# Side-chain swaps in a minibinder for a Pithovirus kinase

The binder covers a surface of Pithovirus deoxynucleoside monophosphate kinase that runs from the N-terminal helix, where leucines lie among basic residues, across a second helix to neighbouring strand and loop residues. All structures and binding effects here are computed, and nothing has been measured.

Target: MNDQRSFMLTEKSKALKMSILGLVAYKRTGKDTLLTLLQTSSVTPYSVDHEESFWIIYANPCLSVSYIESFLRQRRRRVGFADQLKENVHRELGLTEVTEHDKDHLYINGKLLRDYYIEEGARGRAIDPLYWVKGVLPFSLEDAVVVTDVRFPNELDHINKFDCLTARLYRSPVPLPSFHDVTERGLDQAETDLLLVTSEAEYERALSLFPQYQHYKPVFVVPK

Starting binder: MLKAELIEMIEVAQSNKAHLRKRIERSGGYNTERLKARIATLEEIEEFLEELLEEEEEKEKKKQ

Modelled complex:
């Protein structure tokens, strides 16, 4: 078998083995807190008499409840599609220990760090629209991952080629992004397997923004 | 060992497709695009693996 065929076999083998949780959420929705809770707590079945919870998981009724439970129970490595591009920028600029705060506050040579990320992202996407995605999927070191920064329809389409669940997180009063912010609003019409909200009232509010979830049913609660 | 691995991977792909088709039947047409996309990907993987398996079988015949 030649090198090209051997690479393709390795790629296909990993594609069969990978298990991907993809997260779609606006900024400041609480992704980090939710991920911590999922790794430190078991979800419990939803009941109308449920005790206080921080998240209710609504699911597409076509999904097996037991499949969802086993999927969410798996320990997953956190990865971002932007991880490599950020690392490239940090290496070129000689930066270490960069924080999320620095992204919008740190200037190097008169240019904001966010702008360096935008430029490096665009460089890769000019080569291949999925340049940064293909470096992560299927080639993550671990088979079970959670992708924290799904923002574009082609990224979601790529995740859907693998064994996956996708989840939108919604919470008010998180400020809604501008209708013209394509990096934040590009997935507003996308259907995800799961919708996570902080109460039944929040589910009803989410339906005014995301009517594609109107037939979803609550299946689990993430306790505190 | 390669032939046995290819057969096992093909069986996994076929089993996964059967499971996904059953889920699509349950859905009544809602939220099936992800499941269909996964089936299409599994078909691509299966076709590649079947081609490799056929090549391995031809190599074995030539050694005889």
């Amino acid at each position: 078998m030649n090198d090209q065929r051997s690479f393709m076999l390795t790629e296909k083998s990993k594609a069969l083995k990978m298990s991907i949780l993809g997260l779609v959420a606006y900024k400041r929705t609480g992704k980090d807190t939710l991920l911590t809770l999922l790794q430190t707590s078991s979800v419990t079945p939803y009941s109308v008499d449920h005790e206080e919870s921080f998240w209710i998981i609504y699911a597409n009724p076509c999904l097996s409840v037991s499949y969802i439970e086993s999927f969410l129970r798996q320990r997953r490595r956190r990865v971002g599609f932007a991880d490599q591009l950020k690392e490239n920028v940090h290496r070129e600029l000689g930066l270490t220990e960069v924080t999320e705060h620095d992204k919008d506050h740190l200037y190097i040579n008169g240019k904001l760090l966010r702008d360096y990320y935008i430029e490096e992202g665009a460089r890769g996407r000019a080569i291949d629209p999925l340049y940064w995605v293909k470096g992560v999927l299927p080639f993550s070191l671990e088979d079970a991952v959670v992708v924290t920064d799904v923002r574009f329809p082609n990224e979601l389409d790529h995740i859907n080629k693998f064994d996956c669940l996708t989840a939108r997180l919604y919470r008010s009063p998180v400020p809604l992004p501008s209708f013209h912010d394509v990096t934040e609003r590009g997935l507003d019409q996308a259907e995800t397997d799961l919708l996570l909200v902080t109460s039944e009232a929040e589910y009803e509010r989410a339906l005014s923004l995301f009517p594609q979830y109107q037939h979803y049913k609550p299946v689990f609660v993430v306790p505190k | 060992m390669l032939k046995a691995e290819l057969i096992e991977m093909i069986e996994v792909a076929q089993s996964n497709k059967a499971h996904l088709r059953k889920r699509i039947e349950r859905s009544g047409g809602y939220n099936t695009e992800r499941l269909k996309a996964r089936i299409a990907t599994l078909e691509e993987i299966e076709e590649f693996l079947e081609e490799l398996l056929e090549e391995e079988e031809e190599k074995e015949k030539k050694k005889q």

The binder has 64 residues and meets the target mainly through helices 1 and 2. Each mutant is compared with the parent sequence, the best design up to that point.

## 1. Y30F/F48L

Y30F/F48L scores far below the parent sequence and has no reliable pose. In helix 2, Y30 only grazes the target, whereas F48 lies against target M8, L9 and K12. Leucine may cover that patch less well than a ring, though the swaps are not separated.

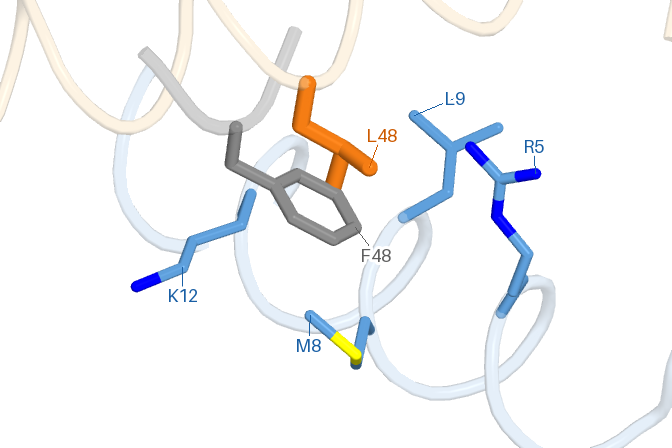
F48L beside target R5, M8, L9 and K12, with the old side chain gray, the new one orange and target residues blue. Each close-up shows one of several predicted models, with close polar atoms joined by dashes; only those that persist from model to model count as bonds in the text.

## 2. L6Y/R38K

L6Y/R38K scores about level with the parent sequence, which stays. In helix 1, Y6 rests on target L9, which leucine only brushed. In helix 2, K38 trades arginine's hydrogen bond to the target K161 backbone and its F162 contact for N160, still touching K161. Binder R23 gains a salt bridge to target D193, so gains may offset losses.

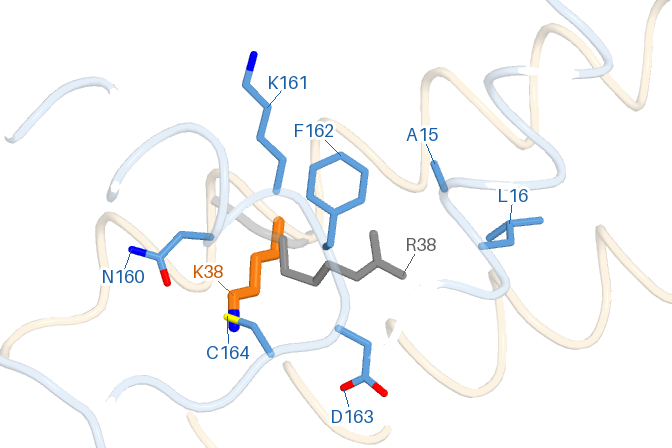
R38K with target N160, K161 and F162.

## 3. R38G/E55D

R38G/E55D is expected to reduce affinity sharply, and no placement is convincing. Glycine removes the side chain that reached target K161 and F162 and can loosen a helix. Further along helix 2, aspartate shortens the acid that paired with target R5. Either could be responsible.

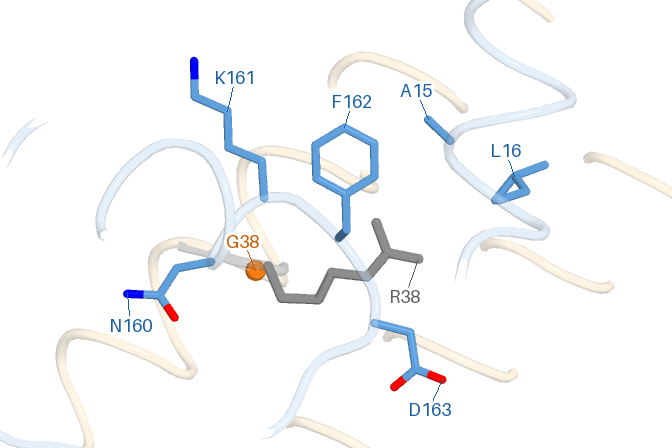
R38G laid onto the earlier design's pose, near target K161 and F162.

## 4. R38I/I45E

With R38I/I45E, the mutant falls far below the parent sequence and docks without confidence. Isoleucine cannot make R38's side-chain hydrogen bond. Glutamate puts a charge where I45, in helix 2, meets target K12 and L16, probably a poor trade beside the leucine.

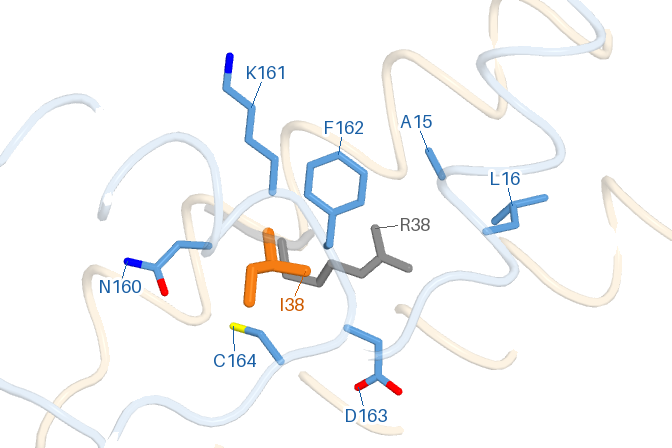
R38I laid onto the earlier design's pose, near target K161, F162 and D163.

## 5. M9G/R26Y

M9G/R26Y leaves predicted affinity essentially unchanged and is not kept. M9, in helix 1, covers target L9, S13 and L16, while glycine merely skims L16. Loop residue 26 goes from glancing contacts to none that persist. The contacts do not explain why losing methionine is tolerated.

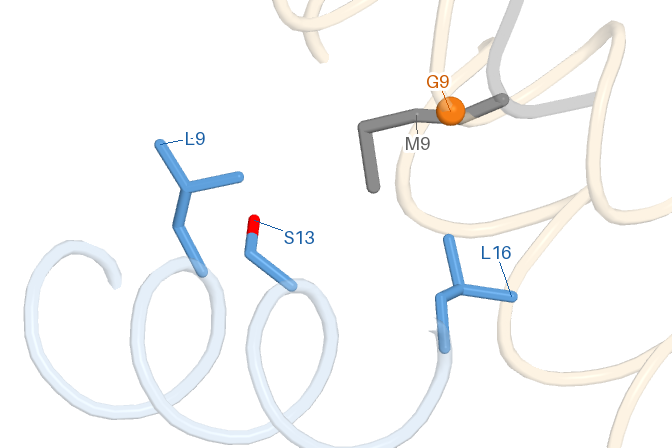
M9G facing target L9, S13 and L16.

## 6. N31F/F48L

N31F/F48L scores below the parent sequence, with an uncertain pose. N31, early in helix 2, lightly touches target N60, C62 and E191, where a ring may fit awkwardly. F48L has now appeared in two weaker mutants, casting suspicion on losing that phenylalanine.

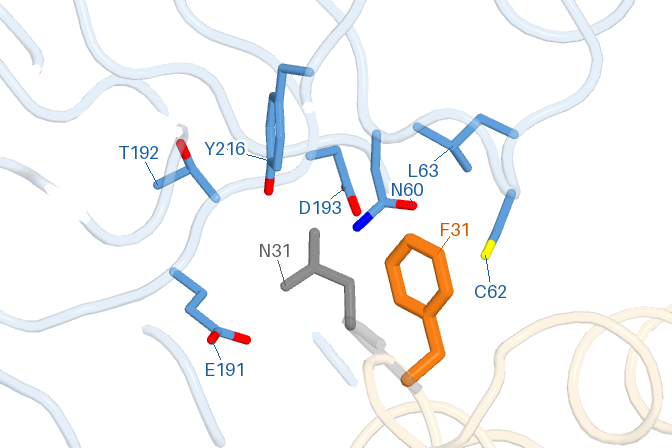
N31F near target N60, C62 and E191.

## 7. I45Q/E51Y

A large drop in affinity is expected from I45Q/E51Y, which finds no dependable pose. Glutamine makes the contact with target K12 and L16 polar, and tyrosine cannot form the salt bridge from helix 2's E51 to target R5. Both losses plausibly contribute.

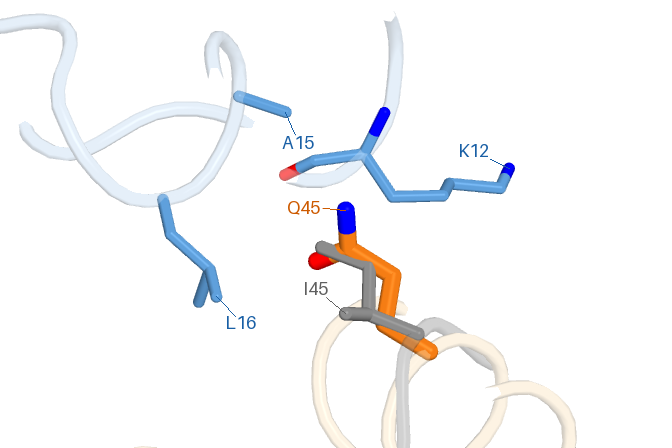
I45Q laid onto the earlier design's pose, with target K12, A15 and L16.

## 8. N16Q/R34K

N16Q/R34K is expected to enhance affinity and becomes the parent sequence. In helix 1, the longer Q16 hydrogen-bonds to the target L16 backbone, where asparagine had no lasting contact. In helix 2, K34 preserves arginine's contact with target N160, hydrogen bond to the C164 backbone and salt bridge to D193. Binder R38 also bonds to the target A15 backbone. The added hydrogen bonds may explain the gain.

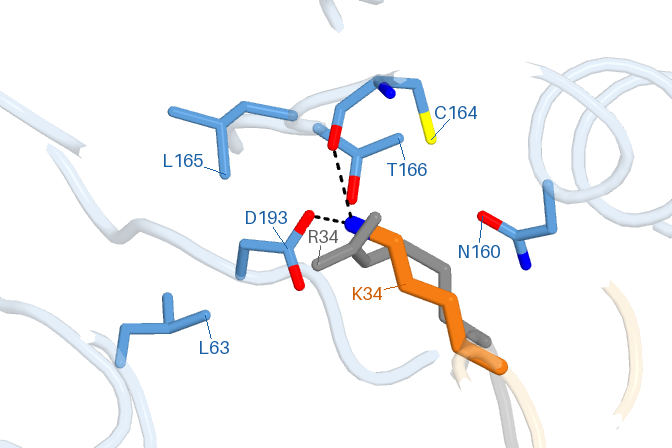
R34K among target N160, C164 and D193.

## 9. E51R/E55Q

E51R/E55Q scores below the parent sequence. Both glutamates formed salt bridges with target R5. Now R51 has no stable contact, Q55 offers only a hydrogen bond, and binder K59 sits near R5, like charge against like. This end of the helix appears to need negative charge.

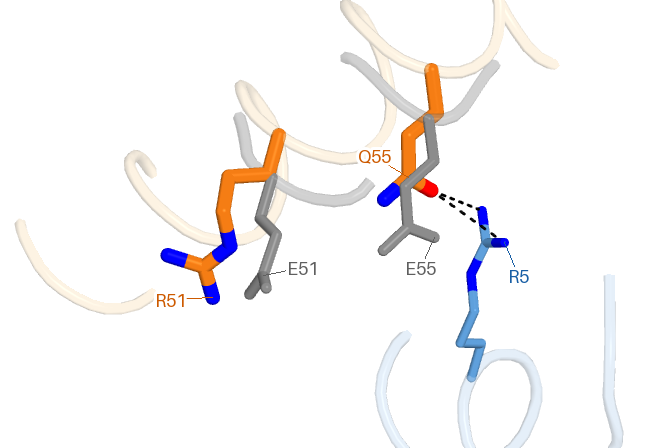
E55Q and E51R around target R5.

## 10. K34N/I45Y

Predicted affinity falls steeply with K34N/I45Y, and the pose is unresolved. Short, neutral asparagine cannot replace the salt bridge to target D193. Tyrosine may crowd the space isoleucine fills beside target K12 and L16.

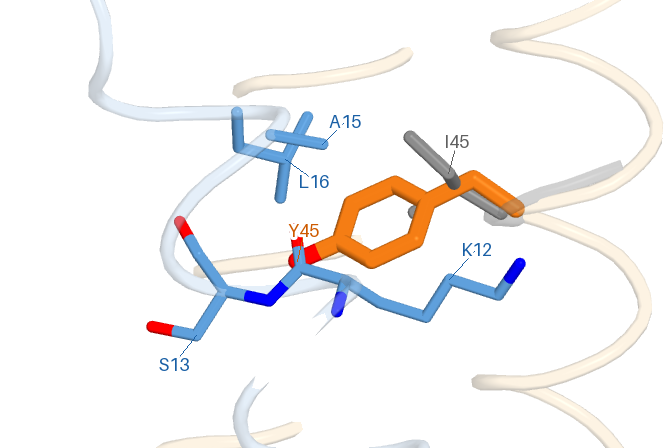
I45Y laid onto the earlier design's pose, against target K12 and L16.

## 11. M9P/A37L

M9P/A37L is expected to reduce affinity. L37, in helix 2, settles against target N160 and K161, where alanine only grazed N160. P9 gives up most of methionine's contacts, and the bonds from binder Q16 and R38 to the target L16 and A15 backbones vanish. Since a glycine mutant was tolerated, proline may be distorting helix 1.

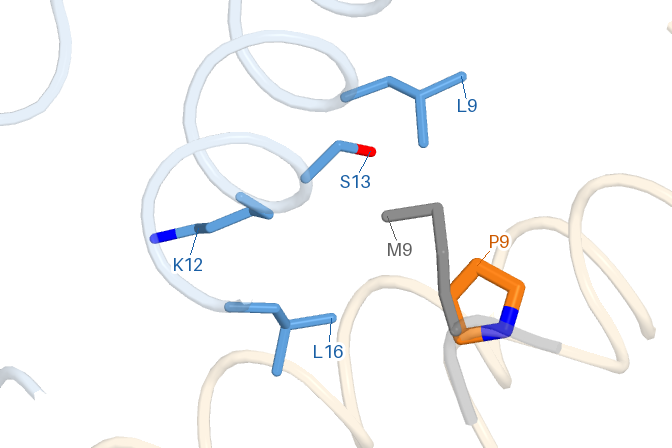
M9P opposite target L9, S13 and L16.

## 12. R38Y/T41D

R38Y/T41D lands far below the parent sequence, without a trustworthy pose. Tyrosine replaces the flexible donor that bonded to the target A15 and K161 backbones. One turn on, aspartate replaces a threonine resting on K161. Any attraction to that lysine apparently fails to compensate.

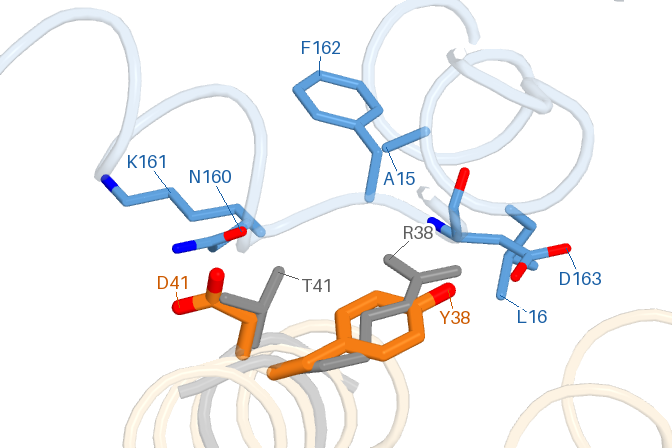
R38Y and T41D laid onto the earlier design's pose, near target A15, K161 and F162.

## 13. E25G/A37T

E25G/A37T scores above the parent sequence and replaces it. T37 reaches target N160 and K161, extending alanine's faint contact, and binder L2 regains contact with target M1. Loop position 25 has no persistent contact either way. Threonine may fill a gap, but L37 reached the same residues in a weaker mutant, and glycine could help by easing the loop.

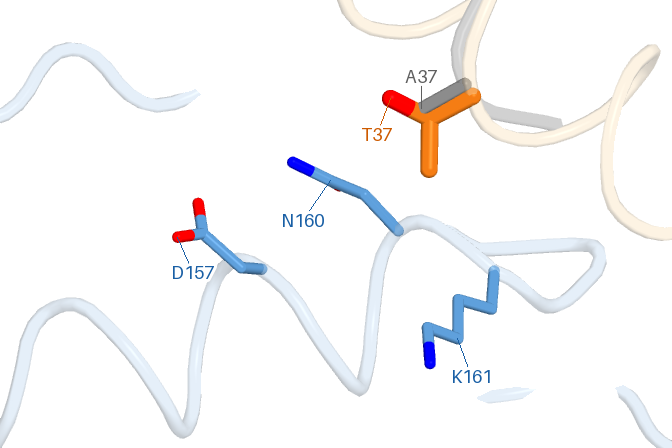
A37T with target D157, N160 and K161.

## 14. A13L/Q16F

A13L/Q16F is expected to reduce affinity greatly and yields no credible pose. Both helix 1 positions only brush target L16 in the current parent sequence. Two larger hydrophobic side chains may crowd this edge, and phenylalanine cannot hydrogen-bond as glutamine can.

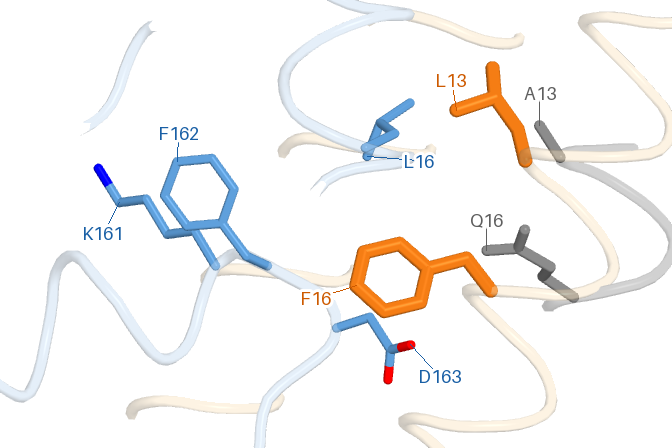
Q16F and A13L near target L16, K161 and F162.

## 15. L2F/L6T

The L2F/L6T mutant scores below the parent sequence. At the start of helix 1, L2 lay on target M1 and L6 skimmed target L9, but neither replacement holds a contact. Binder E51 also loses its salt bridge to target R5, suggesting that this end sits less snugly.

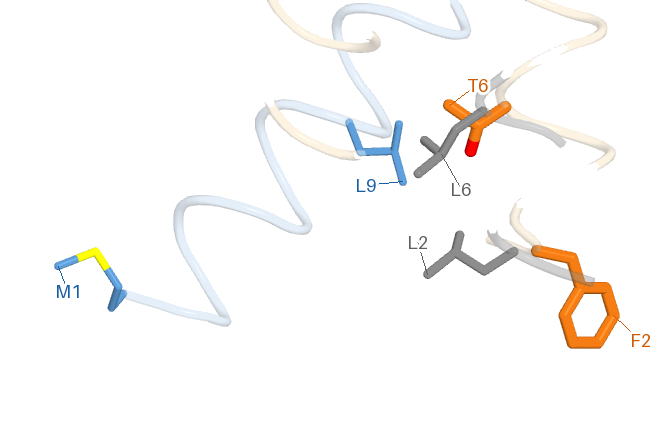
L2F and L6T near target M1 and L9.

## 16. L20N/T41A

Enhanced affinity is expected from L20N/T41A, which is carried forward. Position 20, in helix 1, makes no lasting target contact before or after, and A41 rests on target K161 as threonine did. Binder I45 shifts from target A15 to L16, while V12 loses L16 and R38 loses its A15 bond. Alanine may stabilize helix 2, but the contacts give no clear explanation.

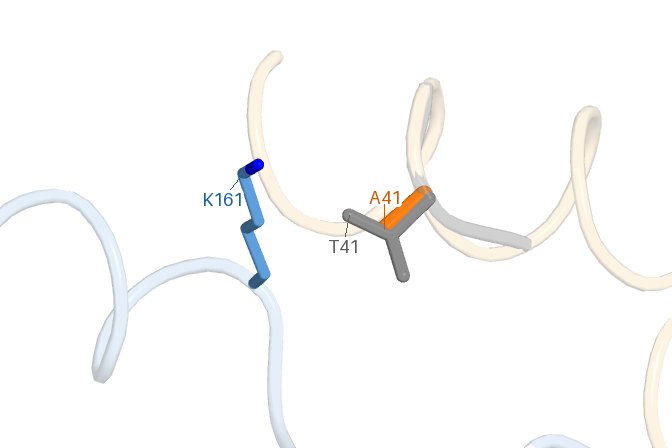
T41A beside target K161.

## 17. N31V/L52A

N31V/L52A makes little difference to predicted affinity, so the parent sequence remains. V31 adds target N60 and L63 to asparagine's C62 contact. In helix 2, A52 gives up leucine's hold on target M1 and L9, and binder E51 loses its salt bridge. The changes may cancel.

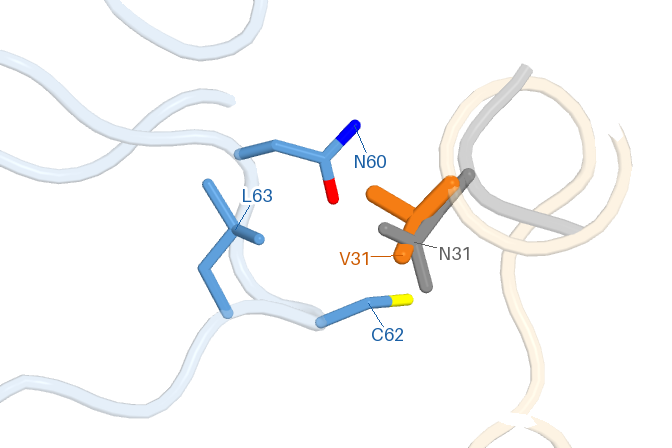
N31V against target N60, C62 and L63.

## 18. Y30N/R38W

Y30N/R38W scores below the parent sequence. By now Y30 hydrogen-bonds to target T166 and lies on E191 and T192, whereas N30 touches and bonds to E191 alone. W38 contacts target F162 and D163 but lacks the K161 backbone bond. New backbone bonds from binder R23 and G25 to target S64 and C62 seem insufficient compensation.

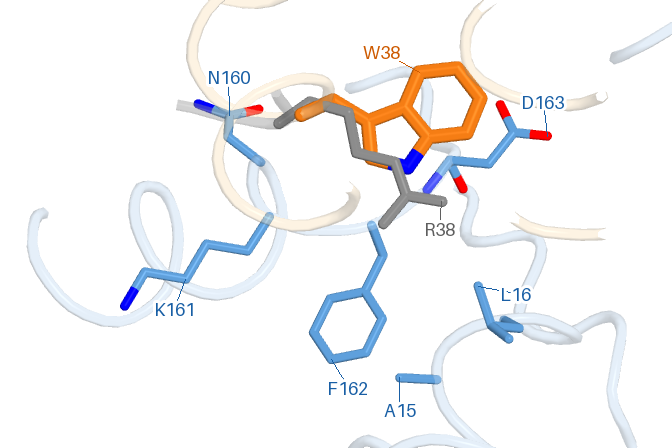
R38W with target K161, F162 and D163.

## The final design

The best design is mutant 16, carrying N16Q/L20N/E25G/R34K/A37T/T41A. It scores far above the starting binder and has a confidently predicted interface.

Final binder: MLKAELIEMIEVAQSQKAHNRKRIGRSGGYNTEKLKTRIAALEEIEEFLEELLEEEEEKEKKKQ

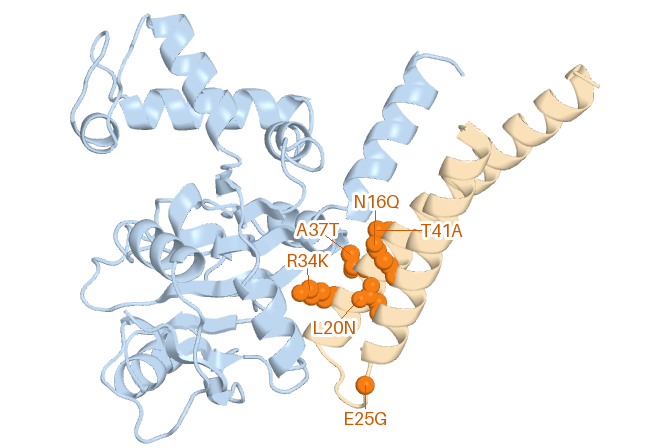
The final complex, with the target pale blue, the binder pale orange and side chains that differ from the start as orange spheres.

## What this target wants

Because the swaps came in pairs, single-position preferences are inferences. The predictions favor an interface carried mainly by helix 2. Against the target's N-terminal helix, they favor hydrophobic I45 and aromatic F48, with glutamates at 51 and 55 for target R5. Binder L2 meets target M1, and Q16 can bond to the target L16 backbone. Binder M9 and L52 add packing but appear more replaceable.

At the other end, they favor long, basic side chains at 34, for target C164 and D193, and at 38, for the target K161 backbone and its surroundings. Compact T37 and A41 suit target N160 and K161, while binder Y30 reaches target T166.

The predictions argue against removing the charges at 34, 38, 51 and 55, placing polar residues or tyrosine at 45, shrinking F48, putting aspartate at 41, enlarging 13 and 16 together, or introducing proline into helix 1.